A nanobody against the GTP-binding protein Era

The starting design is a 120-residue nanobody modelled against a helix and a neighbouring loop of the GTP-binding protein Era from Rhodospirillaceae. All structures and binding outcomes here are predictions, with no experimental measurements behind them.

The target sequence, which may be a single domain: MDQARLKSKIIIDAIIRICNDRGLPVTVARLGDPDAGSIYIKVSNIVYDCLIYTQQRQTDETIKWVETPTKDILSETEADAYLERQIKYDQDVWVVEIEDPKHRNPFD

The starting binder: EVQLVESGGGLVQAGGSLRLSCAASGFLSSFAWMDWYRQAPGKQRVVVASISGRGITIYSNSVKGRFTISRDNAKNTVYLQMNSLKPEDTAVYYCAADKGGYSSGGPDYWGQGTQVTVSS

A model of the two together, with the target as the first chain:
């Protein structure tokens, strides 16, 4: 029996709390499905280099935050264009934007 | 200004393969996205594959693993390799492009479309 997944809204609320505790600006740029909507986190630094994180189920059934679509730094223009495409493919997705000079995944 | 010309459509048996081409004339920035859309009879036009100027790709779940989008930046040409074709892939396939950036407006340029028919 698989364990129940956290609802997306709960994860979003946790991201907001973590960012507030660290003094990092955070914005929910797009509302998604509160139960099961995929979550994309765009993390930018002060020079607008970006990384995007999302959850991905691994082969061993665990769920991890991974960089998408690439581990390489994206310009903000590239990041935004990618996210717009993801929205075209799946309208239930959430987009959260964080300003963090260290480009951290908020759960690290 | 960009003009888009599709080619490579046709009739194919289920399980077969086709390769579509989309040649863009005029200038496209290296960050412009190019897309393949399809419109099945009686359905809305939907995006099935996208590629950025630097080769980032996105696929719809319905074609993932079967279709491959690729891009020749020197020729401003995008390809769609379609393998393991199914009757539900029957549609008019449209090439589309935009100037890039975060936009709610959809693609700036469209081709005229090419018919793909997959018989059982």
């Amino acid at each position: 029996m698989d364990q129940a997944r956290l609802k997306s809204k709960i994860i979003i609320d946790a991201i907001i709390r973590i960012c507030n505790d660290r003094g990092l600006p955070v914005t929910v740029a797009r509302l998604g499905d509160p139960d099961a909507g995929s979550i994309y986190i765009k993390v930018s630094n002060i020079v607008y280099d970006c990384l995007i994180y999302t959850q991905q189920r691994q082969t061993d059934e665990t769920i991890k935050w991974v960089e998408t679509p690439t581990k390489d730094i994206l310009s903000e223009t590239e990041a935004d264009a990618y996210l717009e495409r993801q929205i075209k493919y799946d309208q239930d997705v959430w987009v959260v934007e964080i300003e963090d000079p260290k480009h951290r995944n908020p759960f690290d | 200004e960009v003009q888009l010309v599709e080619s490579g459509g046709g009739l194919v048996q289920a399980g077969g393969s086709l390769r579509l081409s989309c040649a863009a004339s005029g200038f496209l920035s290296s960050f412009a996205w190019m897309d393949w859309y399809r419109q099945a009879p009686g359905k809305q036009r939907v995006v099935v594959a996208s590629i950025s100027g630097r080769g980032i790709t996105i696929y719809s779940n319905s074609v993932k693993g079967r279709f491959t989008i690729s891009r020749d930046n020197a020729k401003n040409t995008v390809y769609l390799q379609m393998n393991s074709l199914k009757p539900e892939d029957t549609a008019v396939y449209y090439c589309a492009a935009d100037k890039g950036g975060y936009s709610s407006g959809g693609p700036d340029y469209w081709g005229q479309g090419t018919q793909v028919t997959v018989s059982s």

Numbering runs sequentially along each chain and follows no antibody scheme. In the middle of the helix, target Arg85 forms salt bridges with binder Asp35 and Asp98, while binder Trp33 and Ile58 rest against it. Further along, target Tyr89 meets the binder's CDR2 and nearby framework. At the other end, binder Phe31 and Arg54 reach target Glu78, and binder Ile56 touches the target's loop. Each candidate is made from the best design so far, called the baseline, and compared with it.

The predicted verdict on I58H is reduced binding. In CDR2, Ile58 lies against target Tyr82, Arg85 and Tyr89, with a backbone hydrogen bond to Tyr89. A polar imidazole may suit this aromatic surface less well, but the candidate cannot be placed reliably, so its contacts are unknown. Ile58 stays.

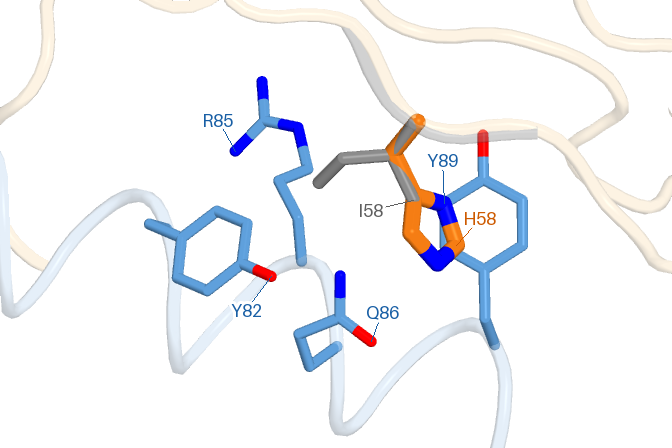
I58H overlaid on the baseline pose, with the old side chain in gray, the new one in orange, and target Tyr82, Arg85, Gln86 and Tyr89 in blue. Dashes in these pictures mark polar contacts in a single prediction; the text counts only contacts that most of the models share.

If the binder acquires D35Q/S103K, the complex is expected to be less stable. Asp35 in CDR1 pairs with target Arg85, and Ser103 in CDR3 makes a backbone hydrogen bond with target Glu84. No dependable arrangement emerges afterwards. Losing a negative charge beside arginine is a plausible cost, although neither mutation is tested alone. Both are dropped.

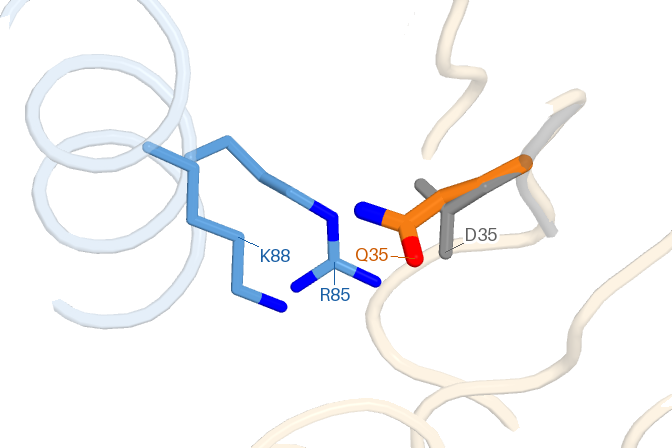
D35Q superimposed on the baseline pose, beside target Arg85 and Lys88.

The model estimates that S104H leaves binding about the same. Ser104 in CDR3 only grazes target Glu84, and histidine makes no lasting contact. There seems to be little to lose or gain in this exchange, and the baseline keeps serine.

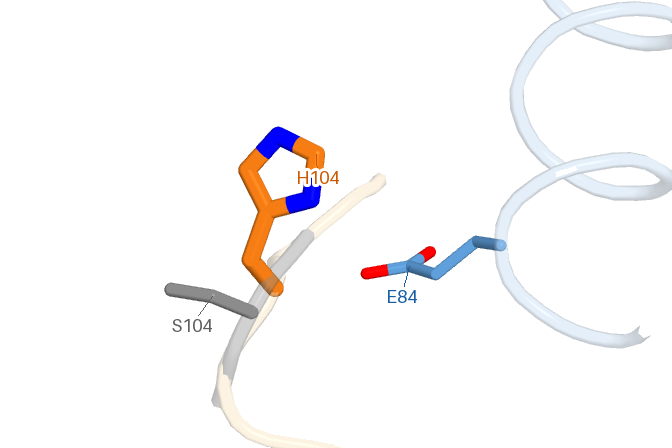
S104H near target Glu84.

For F31S/S50Q, the computed verdict is weaker binding. Phe31 in CDR1 leans on target Glu78, while Ser50 in CDR2 hydrogen-bonds to target Tyr89 through both backbone and side chain. The candidate's placement is uncertain. Either removing the ring or fitting a longer side chain beside the tyrosine could be responsible, and neither mutation is kept.

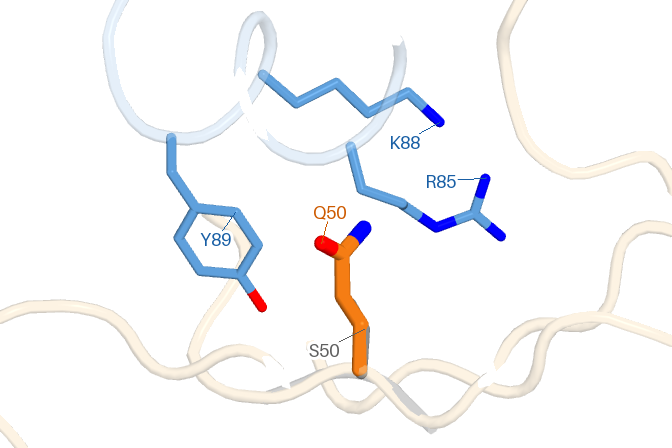
S50Q laid over the baseline pose, with target Arg85, Lys88 and Tyr89.

With P107E, the complex is predicted to be more stable. Pro107 in CDR3 hardly reaches target Lys88, whereas glutamate forms salt bridges with both target Arg85 and Lys88. These basic residues lie about one helical turn apart, so a single carboxylate can serve both, which probably explains the gain. This candidate becomes the baseline.

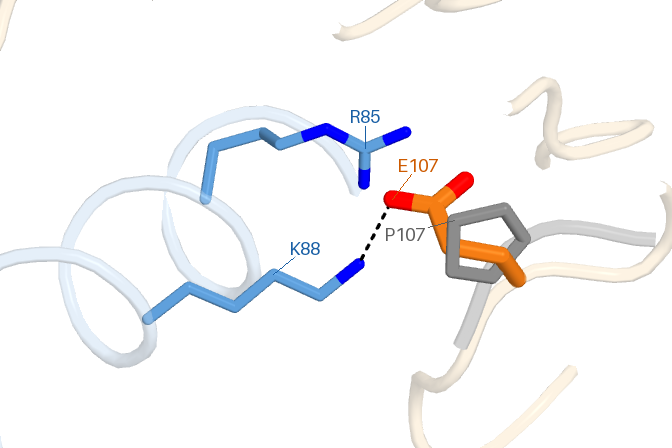
P107E with target Arg85 and Lys88.

The model estimates that I58N/E107Y diminishes binding. Asn58 keeps the contacts with target Tyr89 and adds a hydrogen bond to target Gln86, but gives up packing against target Tyr82 and Arg85. Binder Tyr107 lies along target Arg85 and Lys88 and hydrogen-bonds to the lysine, without the former salt bridges. The new interactions apparently fail to repay the losses, and the baseline stands.

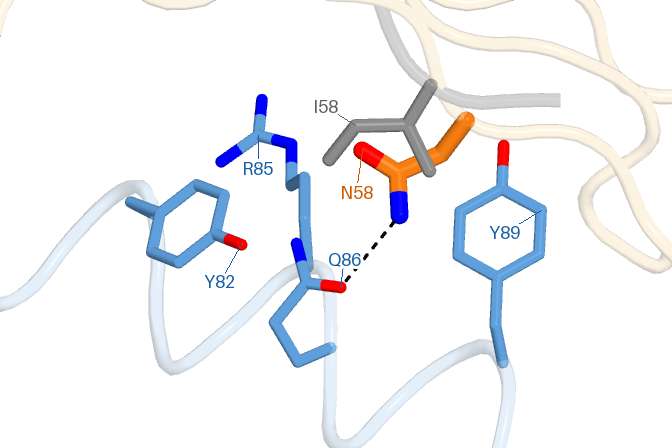
The I58N mutation of I58N/E107Y, with target Tyr82, Arg85, Gln86 and Tyr89.

The predicted verdict on I58N/G101L is greatly reduced binding. Ile58 again gives way beside the target's two tyrosines, while Gly101 in CDR3 has no persistent target contact to lose. Leucine might restrict the shape of that loop, but no trustworthy pose results, and this pair cannot separate the two effects. It is discarded.

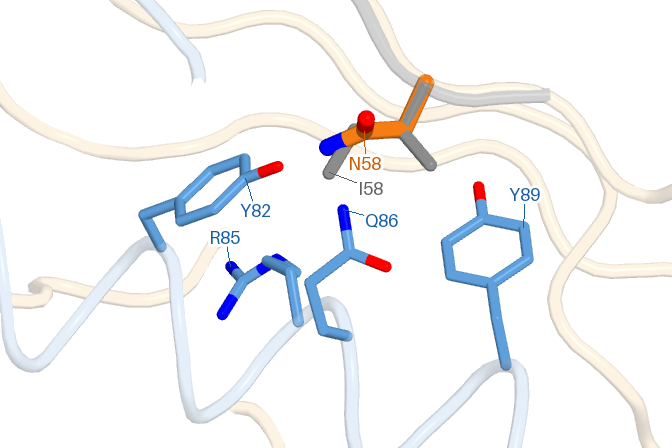
I58N from I58N/G101L, overlaid on the baseline pose near target Tyr82, Arg85, Gln86 and Tyr89.

Given I58N alone, the complex is expected to be far less stable. The binder has no well-defined placement, suggesting that this baseline relies on isoleucine's packing against target Tyr82, Arg85 and Tyr89. G101L is therefore not needed for a large loss. The contacts do not explain why I58N/E107Y suffers less. Ile58 remains.

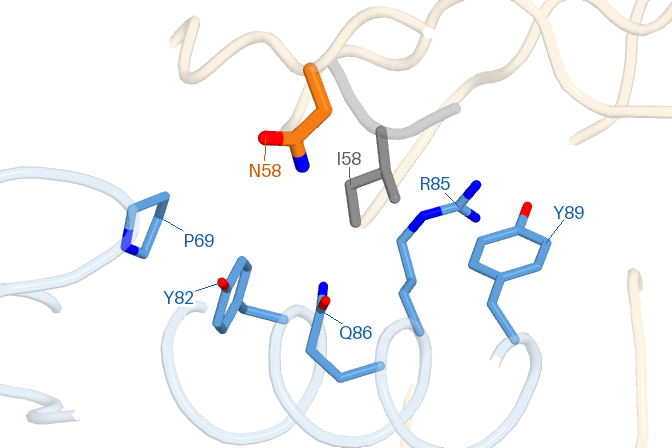
I58N with target Pro69, Tyr82, Arg85, Gln86 and Tyr89.

By the model's estimate, S50I sharply diminishes binding. Ser50 offers a small hydroxyl group to target Tyr89. Isoleucine cannot make that side-chain hydrogen bond and adds branched bulk, either of which might explain why no convincing pose is found. Serine is retained.

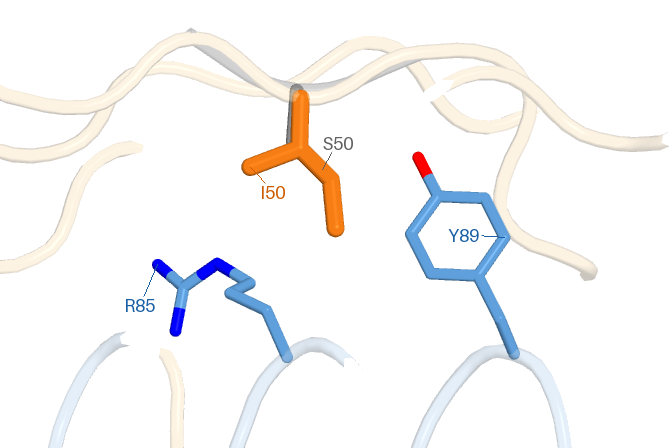
S50I superimposed on the baseline pose, beside target Arg85 and Tyr89.

The computed verdict on W33E/D35W is much weaker binding. In CDR1, Trp33 covers target Ala81, Tyr82 and Arg85, while Asp35 touches that arginine and pairs with its charge. The candidate still has an aromatic and an acid, but in exchanged places, and its binding mode is unresolved. Their placement seems to matter, though neither mutation can be blamed separately. The baseline is unchanged.

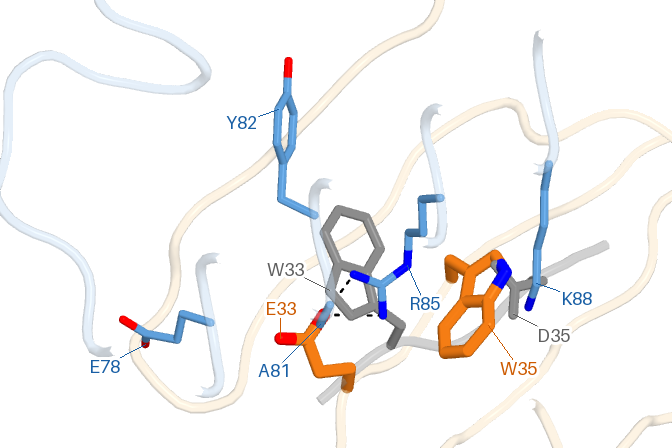
W33E/D35W with target Glu78, Ala81, Tyr82, Arg85 and Lys88.

Should the binder take on S50W/G105R, the complex is predicted to be far less stable. Ser50 loses the hydroxyl that engages target Tyr89, and Gly105 in CDR3, which just brushes target Glu84, becomes long and positive. The new contacts cannot be assigned with confidence. Crowding at position 50 would fit the glutamine and isoleucine candidates too, but the arginine may contribute. Neither mutation is adopted.

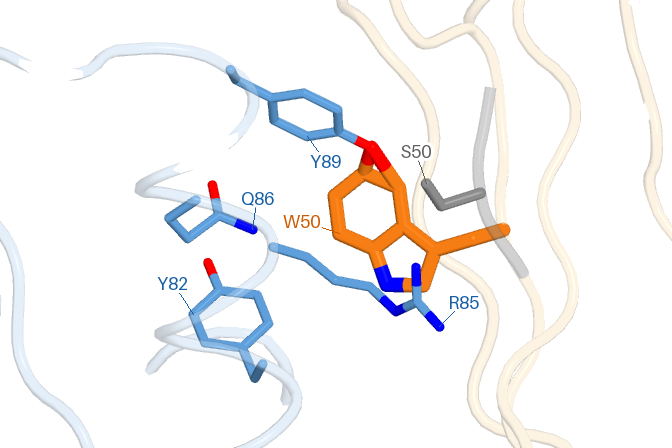
S50W with target Tyr82, Arg85, Gln86 and Tyr89.

The model estimates that I56F boosts binding. Ile56 in CDR2 touches only Pro69 of the target's loop, whereas phenylalanine spreads across Pro69, Thr70 and Leu74 there. Binder Arg54 also gains packing against target Glu78. The broad ring probably fills out this edge of the interface, and I56F joins P107E in the baseline.

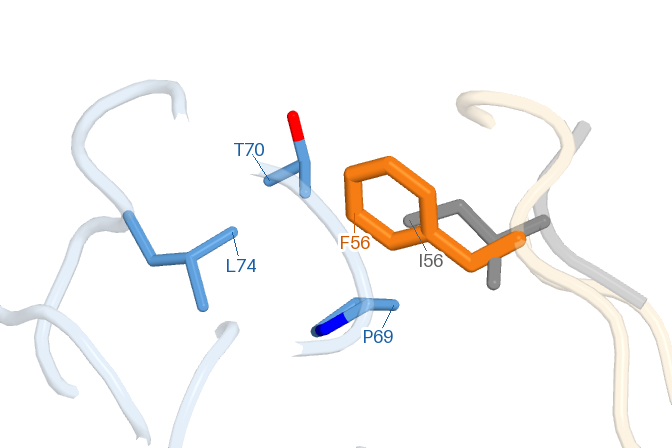
I56F with target Pro69, Thr70 and Leu74.

On this baseline, the predicted verdict on I58N is reduced binding. Ile58 now lies against target Tyr82, Arg85, Gln86 and Tyr89. Asparagine preserves the contacts with target Tyr89 and hydrogen-bonds to target Gln86, but loses the remaining packing, and binder Arg54 loses its packing against target Glu78. The penalty is milder than for I58N alone earlier, perhaps because Phe56 helps hold the binder in place. The mutation is not kept.

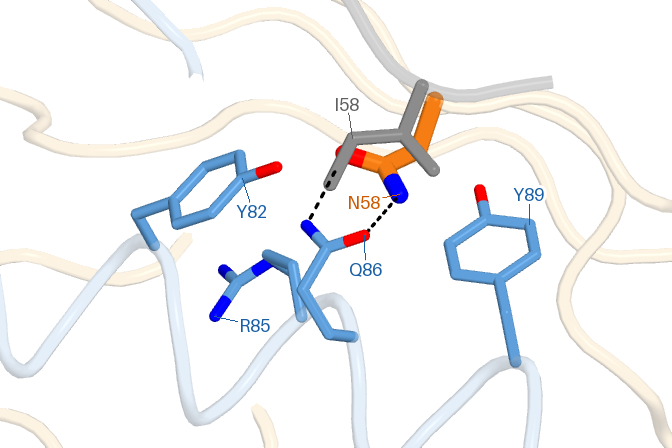
I58N in the Phe56 binder, with target Tyr82, Arg85, Gln86 and Tyr89.

Assuming the binder acquires W33Y/I58N, the complex is expected to be more stable. Tyr33 covers target Ala81, Tyr82 and Arg85, as tryptophan does. Asn58 hydrogen-bonds to target Gln86 and rests on target Tyr89, without isoleucine's wider packing or backbone hydrogen bond. Binder Arg54 trades packing against target Glu78 for a hydrogen bond to the backbone of target Ile73. Binder Phe56 leaves target Leu74, and binder Asp98 comes close to the similarly charged target Glu84.

Since I58N alone is unfavorable on the same baseline, W33Y makes the difference when Asn58 is present, although its effect beside Ile58 is untested. The smaller ring may let the binder settle differently, but the contacts give no clear explanation. Both mutations enter the baseline.

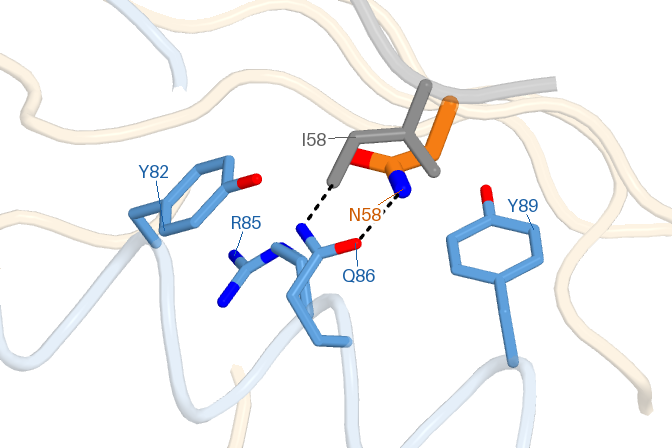
The I58N mutation of W33Y/I58N, with target Tyr82, Arg85, Gln86 and Tyr89.

The model estimates that Y33N/G105L greatly diminishes binding. Asparagine lacks the ring that Tyr33 lays over target Ala81, Tyr82 and Arg85, and leucine adds bulk where Gly105 skims target Glu84. The candidate has no reliable pose. A need for an aromatic at position 33 would fit W33E/D35W as well, but a need for glycine at 105 would fit S50W/G105R, so the cause stays open. Both mutations are dropped.

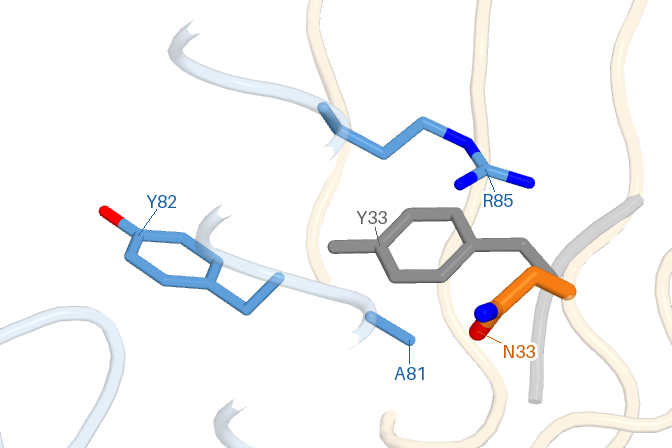
Y33N overlaid on the baseline pose, with target Ala81, Tyr82 and Arg85.

The computed verdict on R54K is essentially unchanged binding. In CDR2, lysine preserves arginine's salt bridge to target Glu78 and adds packing there, while losing the hydrogen bond to the backbone of target Ile73. The shared positive charge may be what counts. The baseline keeps Arg54.

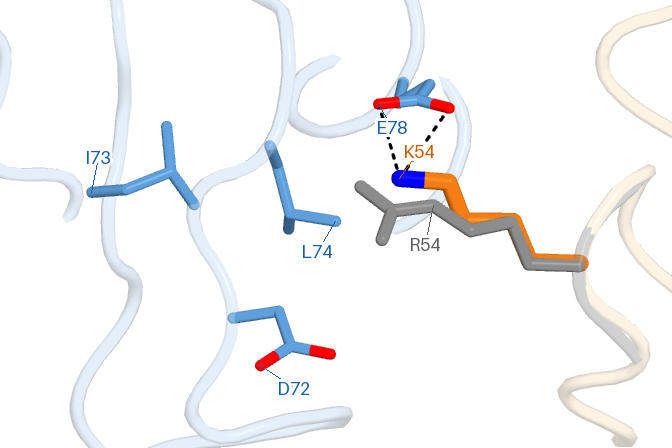
R54K with target Asp72, Ile73, Leu74 and Glu78.

With D98Y, the complex is predicted to be far less stable. Asp98 in CDR3 forms a salt bridge with target Arg85 despite sitting near the acidic target Glu84. Tyrosine lies against target Ala81, Glu84 and Arg85 but carries no charge. Meanwhile, binder Tyr102 gains contact with target Asp80, and binder Ser60 loses contact with target Tyr89. The salt bridge appears to be worth more than extra packing and relief from repulsion, so Asp98 stays.

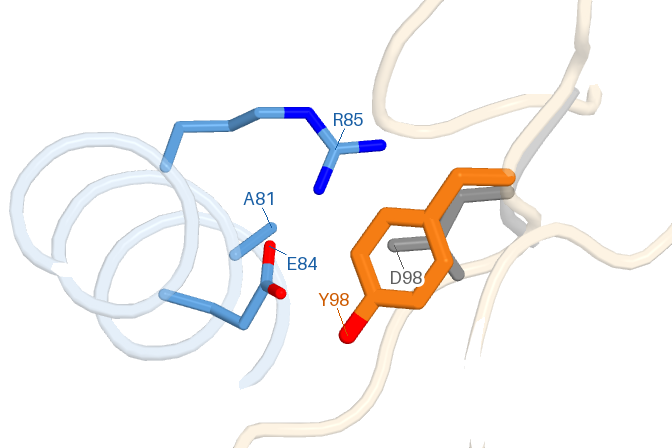
D98Y with target Ala81, Glu84 and Arg85.

The best design overall is W33Y/I56F/I58N/P107E. Its interface is modelled with confidence, and it is predicted to bind far better than the starting design.

Its sequence is: EVQLVESGGGLVQAGGSLRLSCAASGFLSSFAYMDWYRQAPGKQRVVVASISGRGFTNYSNSVKGRFTISRDNAKNTVYLQMNSLKPEDTAVYYCAADKGGYSSGGEDYWGQGTQVTVSS

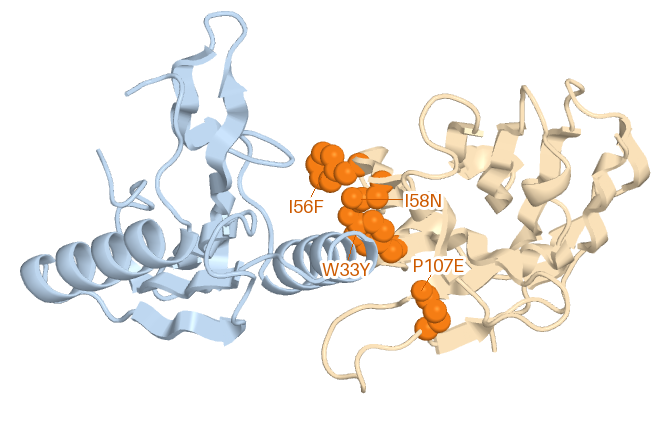
The final complex, with the target in pale blue, the binder in pale orange, and the side chains changed by W33Y/I56F/I58N/P107E as orange spheres.

For this target, the predictions favor acidic side chains at binder positions 35, 98 and 107, surrounding target Arg85. Binder Glu107 also reaches target Lys88, which hydrogen-bonds to the binder's framework Tyr37. They favor aromatic rings at binder position 33, over the helix, and at 56, against the loop, with either arginine or lysine at 54 facing target Glu78. Around target Tyr89, they favor a small hydrogen-bonding serine at binder position 50, supported by framework Val47, Ala49 and Ser60. Binder position 58 depends on context: isoleucine is preferred alongside Trp33, while asparagine works alongside Tyr33.

The predictions argue against enlarging Ser50, exchanging the interface acids for neutral residues, or removing the ring at position 33, though several of these warnings rest on paired mutations. They also caution against judging a mutation by its added contacts alone, without asking what it displaces and which other residues accompany it.